# An antibody Fv against a Eubacteriales cupin domain-containing protein

The starting design is an antibody Fv set against strands and loops of a cupin domain-containing protein from Eubacteriales. All structures and binding effects here are inferred by computation, not observed.

Target: MLAKVLKDEGLIKSINGVNFVHKILKKGDVIDKHNHPGKEIVFAVMKGSFEITIGEEEKHLVKAGEALNFDGTNTISAVALDDSESLVVLVNKE

Starting design: VH: QVQLQESGPGLVKPSQTLSLTCSFSGFSLSGDQLRFGWIRQPSGKGLEWLAHINKYDKKAYNPSLKSRLTISKDTSKNQVSLKITSVTAADTAVYFCARLNDNIDALDSWGQGTLVTVSS VL: DIQMTQSTSSLSASVGDRVTITCRASQSIDGDVNWYQQKPGKAVKLLIYWADSLQSGVPSRFSGSGSGTDYTLTISSLQQEDFATYFCQQEEDYIWTFGQGTKLEIK

Modelled complex:
Amino acid sequence: MLAKVLKDEGLIKSINGVNFVHKILKKGDVIDKHNHPGKEIVFAVMKGSFEITIGEEEKHLVKAGEALNFDGTNTISAVALDDSESLVVLVNKE
Amino acid sequence: QVQLQESGPGLVKPSQTLSLTCSFSGFSLSGDQLRFGWIRQPSGKGLEWLAHINKYDKKAYNPSLKSRLTISKDTSKNQVSLKITSVTAADTAVYFCARLNDNIDALDSWGQGTLVTVSS
Amino acid sequence: DIQMTQSTSSLSASVGDRVTITCRASQSIDGDVNWYQQKPGKAVKLLIYWADSLQSGVPSRFSGSGSGTDYTLTISSLQQEDFATYFCQQEEDYIWTFGQGTKLEIK
């Protein structure tokens, strides 16, 4: 098989120091505060919107078609403002 | 500090029900991205997953043992429990509780385990 | 169900050696493989998640790699405290499956 459609929730692929995570949240669902030290992160919104908090106080509204880039040493938490989906790409920095 | 502590009877007679409790500190069972599970290890052998539960009471059981297992939680006591019915000598093992963090899809905290021996 | 096989049950090595421990899945998986360290009298410790992501607080001499059916844990320069048993683990359809374990003995 030459190709595979990756559509499941959670980790959908980890290869060569890059991790791909599919987040599927209903309106009002949260992503609990956590971090990923040693990684550079792109949080790309595919559907809906998120209010994302980086660290303790830095808030961003990120909508479908937009992405947020941050160093994984910082904590992230988020609230889905609508039924939302994201593709999170995490890259090992060494 | 996150800590998990298993509590069990130590010794159980064959055919009885084994009851285990895991007590948690340093976090709440109501976290959205957490699951809690039980794993056992017979002496000199590998790890065997038994069951896990999340905050919404969604449960999963090892299919080979499902008819004998009941997992439950008590959020007010910050505890998760497992019952194993009709025990035999094959159920003698060290029993671990562990926390799965769904943000990393991994068991990021484990208890130290409690030995349960099934003997006449 | 997916089976995880660690074909080597015991491995001996000297301090300073590069050590590789392998784990094979019975069918292709997407890198959702974790590695754990078990020492007598201590709680089991998460080392690696998502095949190649280092858990916070784990020394950088530990690394993971792999894709498809074949996954490895590498210790780049073995230390005295690395004497332990190492397990791989994965989850598919809410079922947690562990490898049989590889005991690492220091010569």

Numbering runs sequentially along each chain, and binder residues are labelled heavy or light. Light Trp50 nestles against target Leu11, Asn19, Val21, His36 and Leu90, flanked by light Tyr49 and Asp52. Light Asp30 pairs with target Lys4, while heavy Gln33 and Asn103 reach target Asp32 and Lys23, respectively. This design is the first reference, and each new design is built from and compared with the current reference.

Design 1. Valine goes in place of heavy Asn103, glutamate in place of light Ile29 and serine in place of light Asp52. The asparagine touches target Lys23 and His34, the isoleucine has no lasting partner, and the aspartate hydrogen-bonds to target Gly17, Asn19 and Asn92. The design ranks far worse. No reliable complex emerges, so lost hydrogen bonds are only a possible cause.

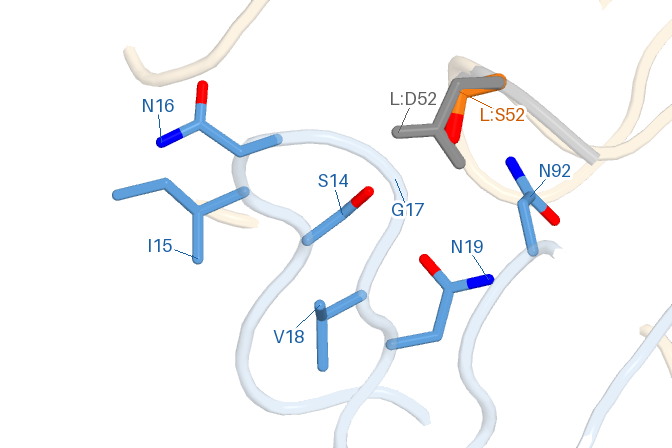
Serine in place of light Asp52 near target Gly17 and Asn19, with the old side chain gray, the new orange and the target blue. In every panel, a dashed line is a polar contact in that particular model; the description keeps to bonds found in a majority of the models.

Design 2. This has lysine in place of heavy Gln33, aspartate in place of heavy Asn103, valine in place of light Tyr49 and serine in place of light Asp52. The originals hydrogen-bond to partners including target Val30, Lys23, His36 and Asn19, respectively. Predicted affinity decreases sharply. The placement is uncertain, and no single mutation can be blamed.

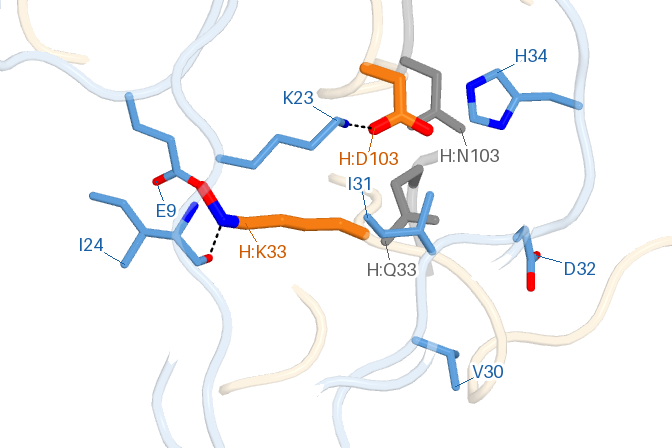
Lysine in place of heavy Gln33 and aspartate in place of heavy Asn103, near target Lys23 and Asp32.

Design 3. Leucine in place of light Asp32, which rests on target Leu11, accompanies asparagine in place of light Asp52, a partner of target Asn19. The design ranks about level, and the reference stays. Leucine keeps the packing, while asparagine only grazes the target. The hydrogen bonds at light 52 thus seem dispensable here, perhaps offset by new ones such as heavy Tyr56 to target Asp29.

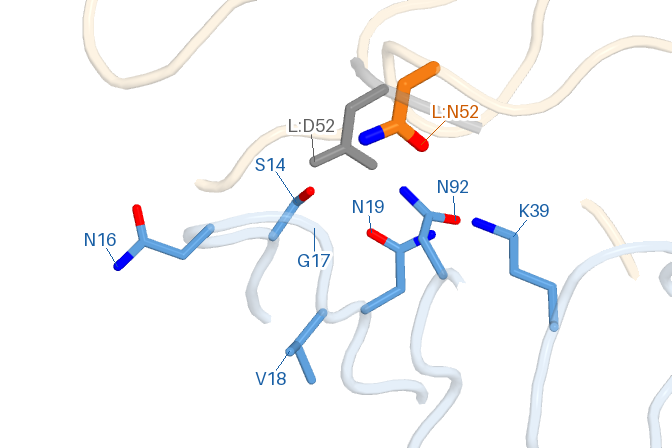
Asparagine in place of light Asp52, near target Asn19 and Lys39.

Design 4. The heavy chain takes glutamate in place of Asp32 and aspartate in place of Asn103, which bond to target Asp32 and Lys23, respectively. The light chain takes serine in place of Gly31, which skims target Leu11, and proline in place of Asp52, which bonds to target Asn19. The result scores far below the reference. Its geometry is unresolved, though acids near target Asp32 might be repelled.

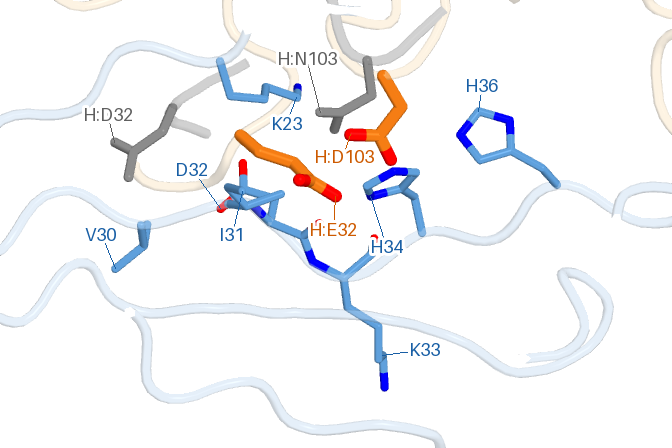
Aspartate in place of heavy Asn103 and glutamate in place of heavy Asp32, overlaid on the reference pose near target Lys23 and Asp32.

Design 5. Isoleucine stands in place of heavy Gln33, which bonds to the backbone of target Val30 and Asp32, and phenylalanine in place of light Asp30, which salt-bridges target Lys4. The pair strongly underperforms in silico. There is no dependable model, but neither side chain can make those polar interactions, a plausible cost.

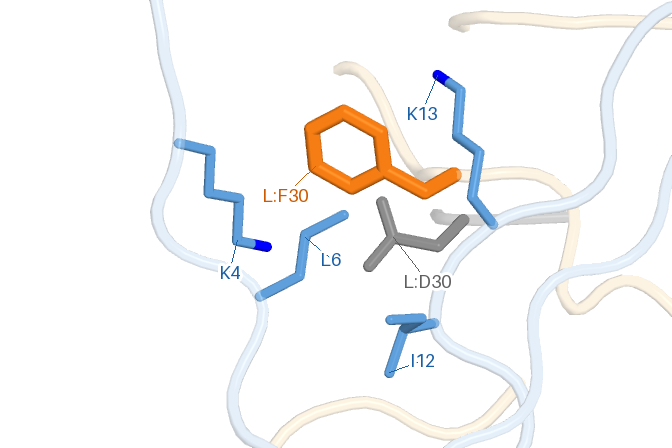
Phenylalanine in place of light Asp30, near target Lys4 and Lys13.

Design 6. The light chain receives glutamate in place of Asp30, glutamine in place of Tyr49, tyrosine in place of Asp52 and arginine in place of Ser56. The originals meet target Lys4, His36, Asn19 and, faintly, Pro37, respectively. Predicted affinity decreases greatly. Without a trustworthy structure, the cause stays open.

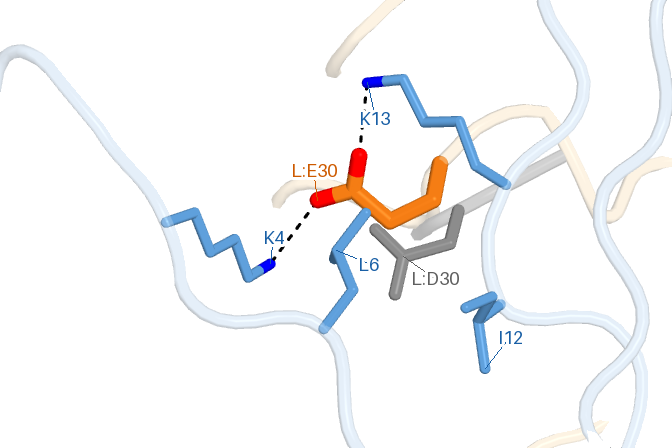
Glutamate in place of light Asp30, near target Lys4 and Lys13.

Design 7. Tyrosine in place of heavy Gly31 and methionine in place of heavy Ile104 alter residues that brush target Asp32 and His36. Proline in place of light Asp32 and valine in place of light Tyr49 alter residues lying against target Leu11 and His36. This ranks far worse, with no settled binding mode. Losing the aromatic ring beside target His36 may contribute.

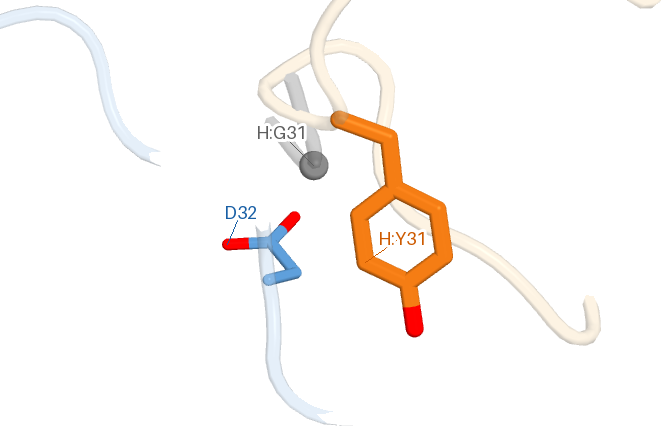
Tyrosine in place of heavy Gly31, near target Asp32.

Design 8. Valine in place of heavy Asn103 and serine in place of light Asp52 again change partners of target Lys23 and Asn19. Beside target Leu11 come proline in place of light Gly31 and valine in place of light Asp32. The design scores far below the reference and cannot be placed reliably. The mutations shared with design 1 are suspects, though neither is isolated.

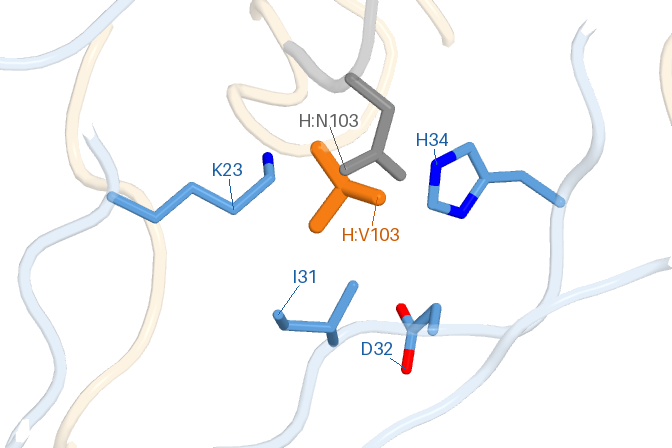
Valine in place of heavy Asn103, near target Lys23 and His34.

Design 9. Serines in place of heavy Asn103 and Ile104 join leucine in place of light Asp52 and methionine in place of light Ser56. The asparagine and aspartate bond to target Lys23 and Asn19, while the others scarcely reach the target. The design ranks worse. Heavy Ser103 bonds to target Lys23 and His34, but the binder shifts, and light Leu52 and heavy Gln33 lose hydrogen bonds, which may explain the decline.

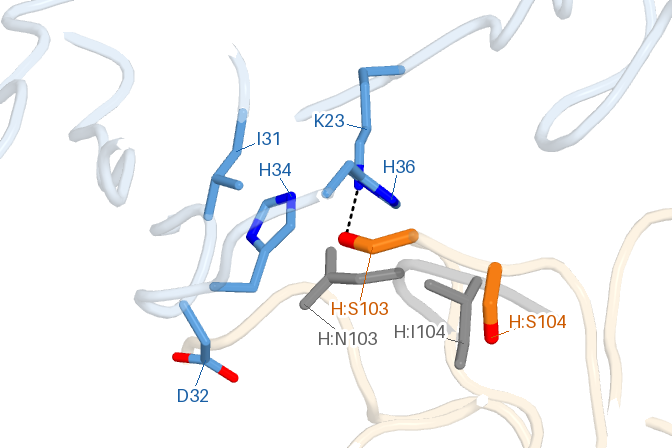
Serines in place of heavy Asn103 and Ile104, near target Lys23, His34 and His36.

Design 10. Leucine goes in place of heavy Gly31, which grazes target Asp32, and glycine in place of light Asp93, which has no regular partner. The design outperforms the reference in silico and replaces it. Neither new residue holds the target, so the effect is probably indirect. Heavy Tyr56 now engages target Lys26 and Asp29, and heavy Asp32 leaves the like-charged target Asp32, although some backbone hydrogen bonds go.

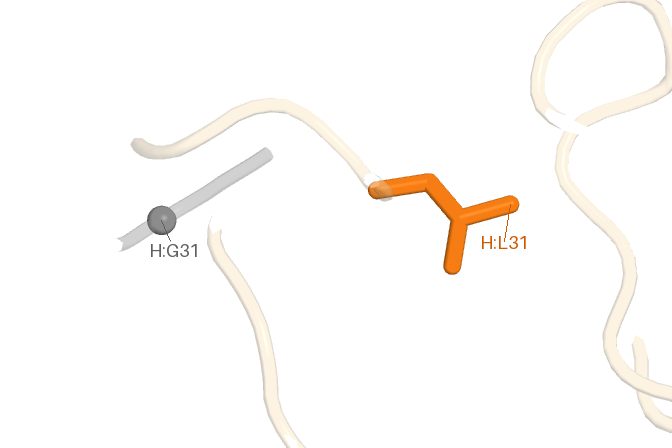
Leucine in place of heavy Gly31, with the old binder overlaid on the new pose.

Design 11. The heavy chain takes methionine in place of Gln33, now only skimming target Asp29, and phenylalanine in place of Ile104, which brushes target His36. Predicted affinity increases, and both carry forward. Methionine lies against target Asp29, and phenylalanine against target His34 and His36. An aromatic ring plausibly suits these flat histidines, but either mutation could be responsible.

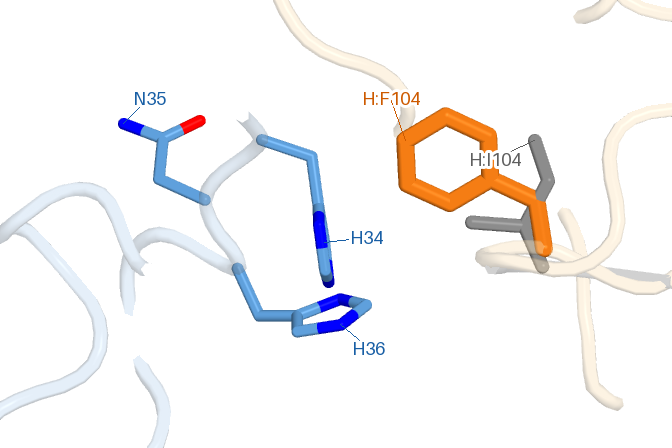
Phenylalanine in place of heavy Ile104, near target His34 and His36.

Design 12. Serine in place of heavy Asp32 and glycine in place of heavy Leu34 change residues without stable contacts, while histidine goes in place of light Asp32, on target Leu11. This ranks better and becomes the reference. The serine hydrogen-bonds to target Asp32, and the histidine adds a bond to the target Leu11 backbone. New salt bridges, heavy Lys55 to target Asp29 and heavy Asp102 to target Lys23, may also help.

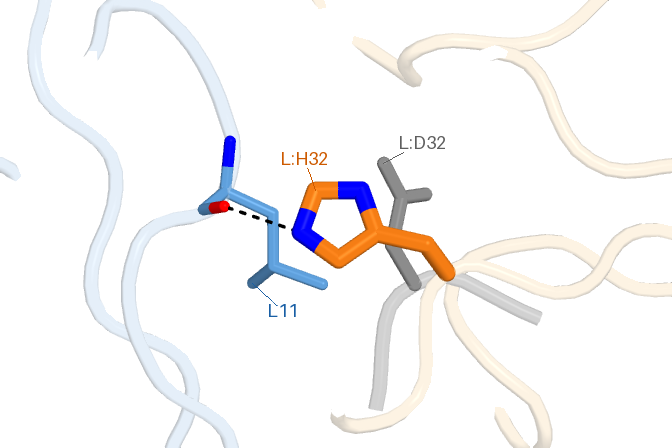
Histidine in place of light Asp32, near target Leu11.

Design 13. Alanine in place of heavy Ser30 and tyrosine in place of heavy Leu100 affect residues lacking steady partners. Serine in place of heavy Asp102 and asparagine in place of light His32 affect partners of target Lys23 and Leu11. The design scores above the reference and succeeds it. The serine keeps only the backbone bond, the asparagine keeps only packing, and the others remain unengaged. These contacts do not explain the gain, though a new salt bridge from light Asp30 to target Lys13 might.

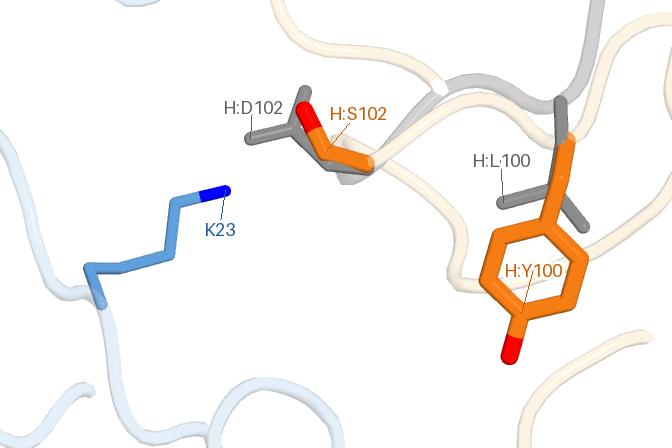
Serine in place of heavy Asp102 and tyrosine in place of heavy Leu100, with target Lys23.

Design 14. Leucine in place of light Asn32, on target Leu11, comes with tyrosine in place of light Asp52, which now bonds to target Asn19 and Asn92 and salt-bridges target Lys39. The design underperforms in silico and is dropped. Tyrosine instead meets target Ser14, Ile15 and Gly17. Since leucine keeps its packing and appears tolerated in design 3, the bulky tyrosine is the likelier cause.

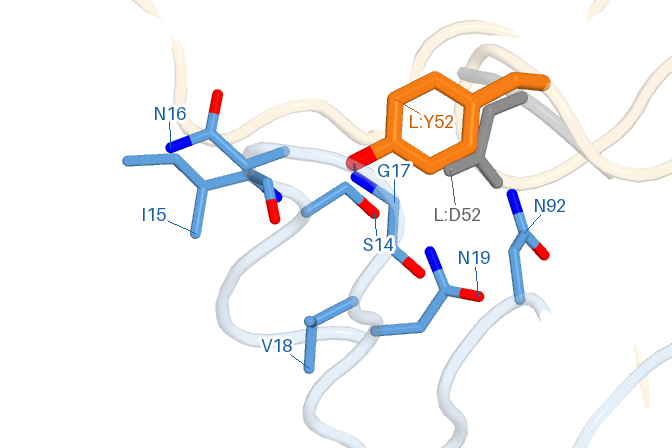
Tyrosine in place of light Asp52, near target Ser14, Ile15 and Gly17.

Design 15. Glutamine goes in place of heavy Phe104, which covers target His34 and His36, and isoleucine in place of light Trp50, which spans the patch around target Leu11, Val21 and Leu90. Predicted affinity decreases steeply, and the reference stands. Glutamine finds no lasting partner, isoleucine reaches only target Leu11, and light Tyr49 loses target His36. The smaller side chains probably cannot cover this surface.

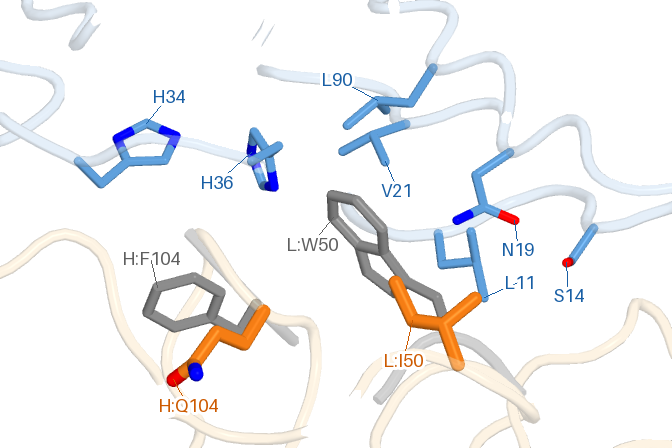
Isoleucine in place of light Trp50 and glutamine in place of heavy Phe104, near target Leu11, Val21 and His36.

The best overall is design 13, which also carries the mutations of designs 10, 11 and 12. It ranks far better than the start, and its interface is predicted with confidence.

Final design: VH: QVQLQESGPGLVKPSQTLSLTCSFSGFSLALSMGRFGWIRQPSGKGLEWLAHINKYDKKAYNPSLKSRLTISKDTSKNQVSLKITSVTAADTAVYFCARYNSNFDALDSWGQGTLVTVSS VL: DIQMTQSTSSLSASVGDRVTITCRASQSIDGNVNWYQQKPGKAVKLLIYWADSLQSGVPSRFSGSGSGTDYTLTISSLQQEDFATYFCQQEEGYIWTFGQGTKLEIK

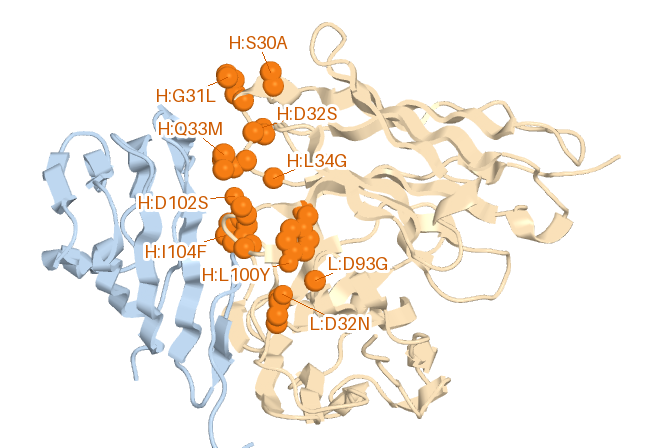
The final complex, with the target pale blue, the binder pale orange and side chains that differ from the start as orange spheres.

The predictions favor an aromatic core: light Trp50 on the patch around target Leu11, Val21 and Leu90, light Tyr49 on target His36, and heavy Phe104 on target His34 and His36. Around it they favor complementary polar groups, with light Asp30 facing target Lys4 and Lys13, light Asp52 facing target Lys39, heavy Lys55 and Tyr56 facing target Asp29, and heavy Asn103 bonding to target His34. Light 32 accepts varied side chains against target Leu11, and light 52 appears to tolerate asparagine.

They disfavor shrinking the core aromatics, putting leucine or tyrosine at light 52 and, more tentatively, placing acids near target Asp32. Because every design combines mutations, each of these preferences remains an inference.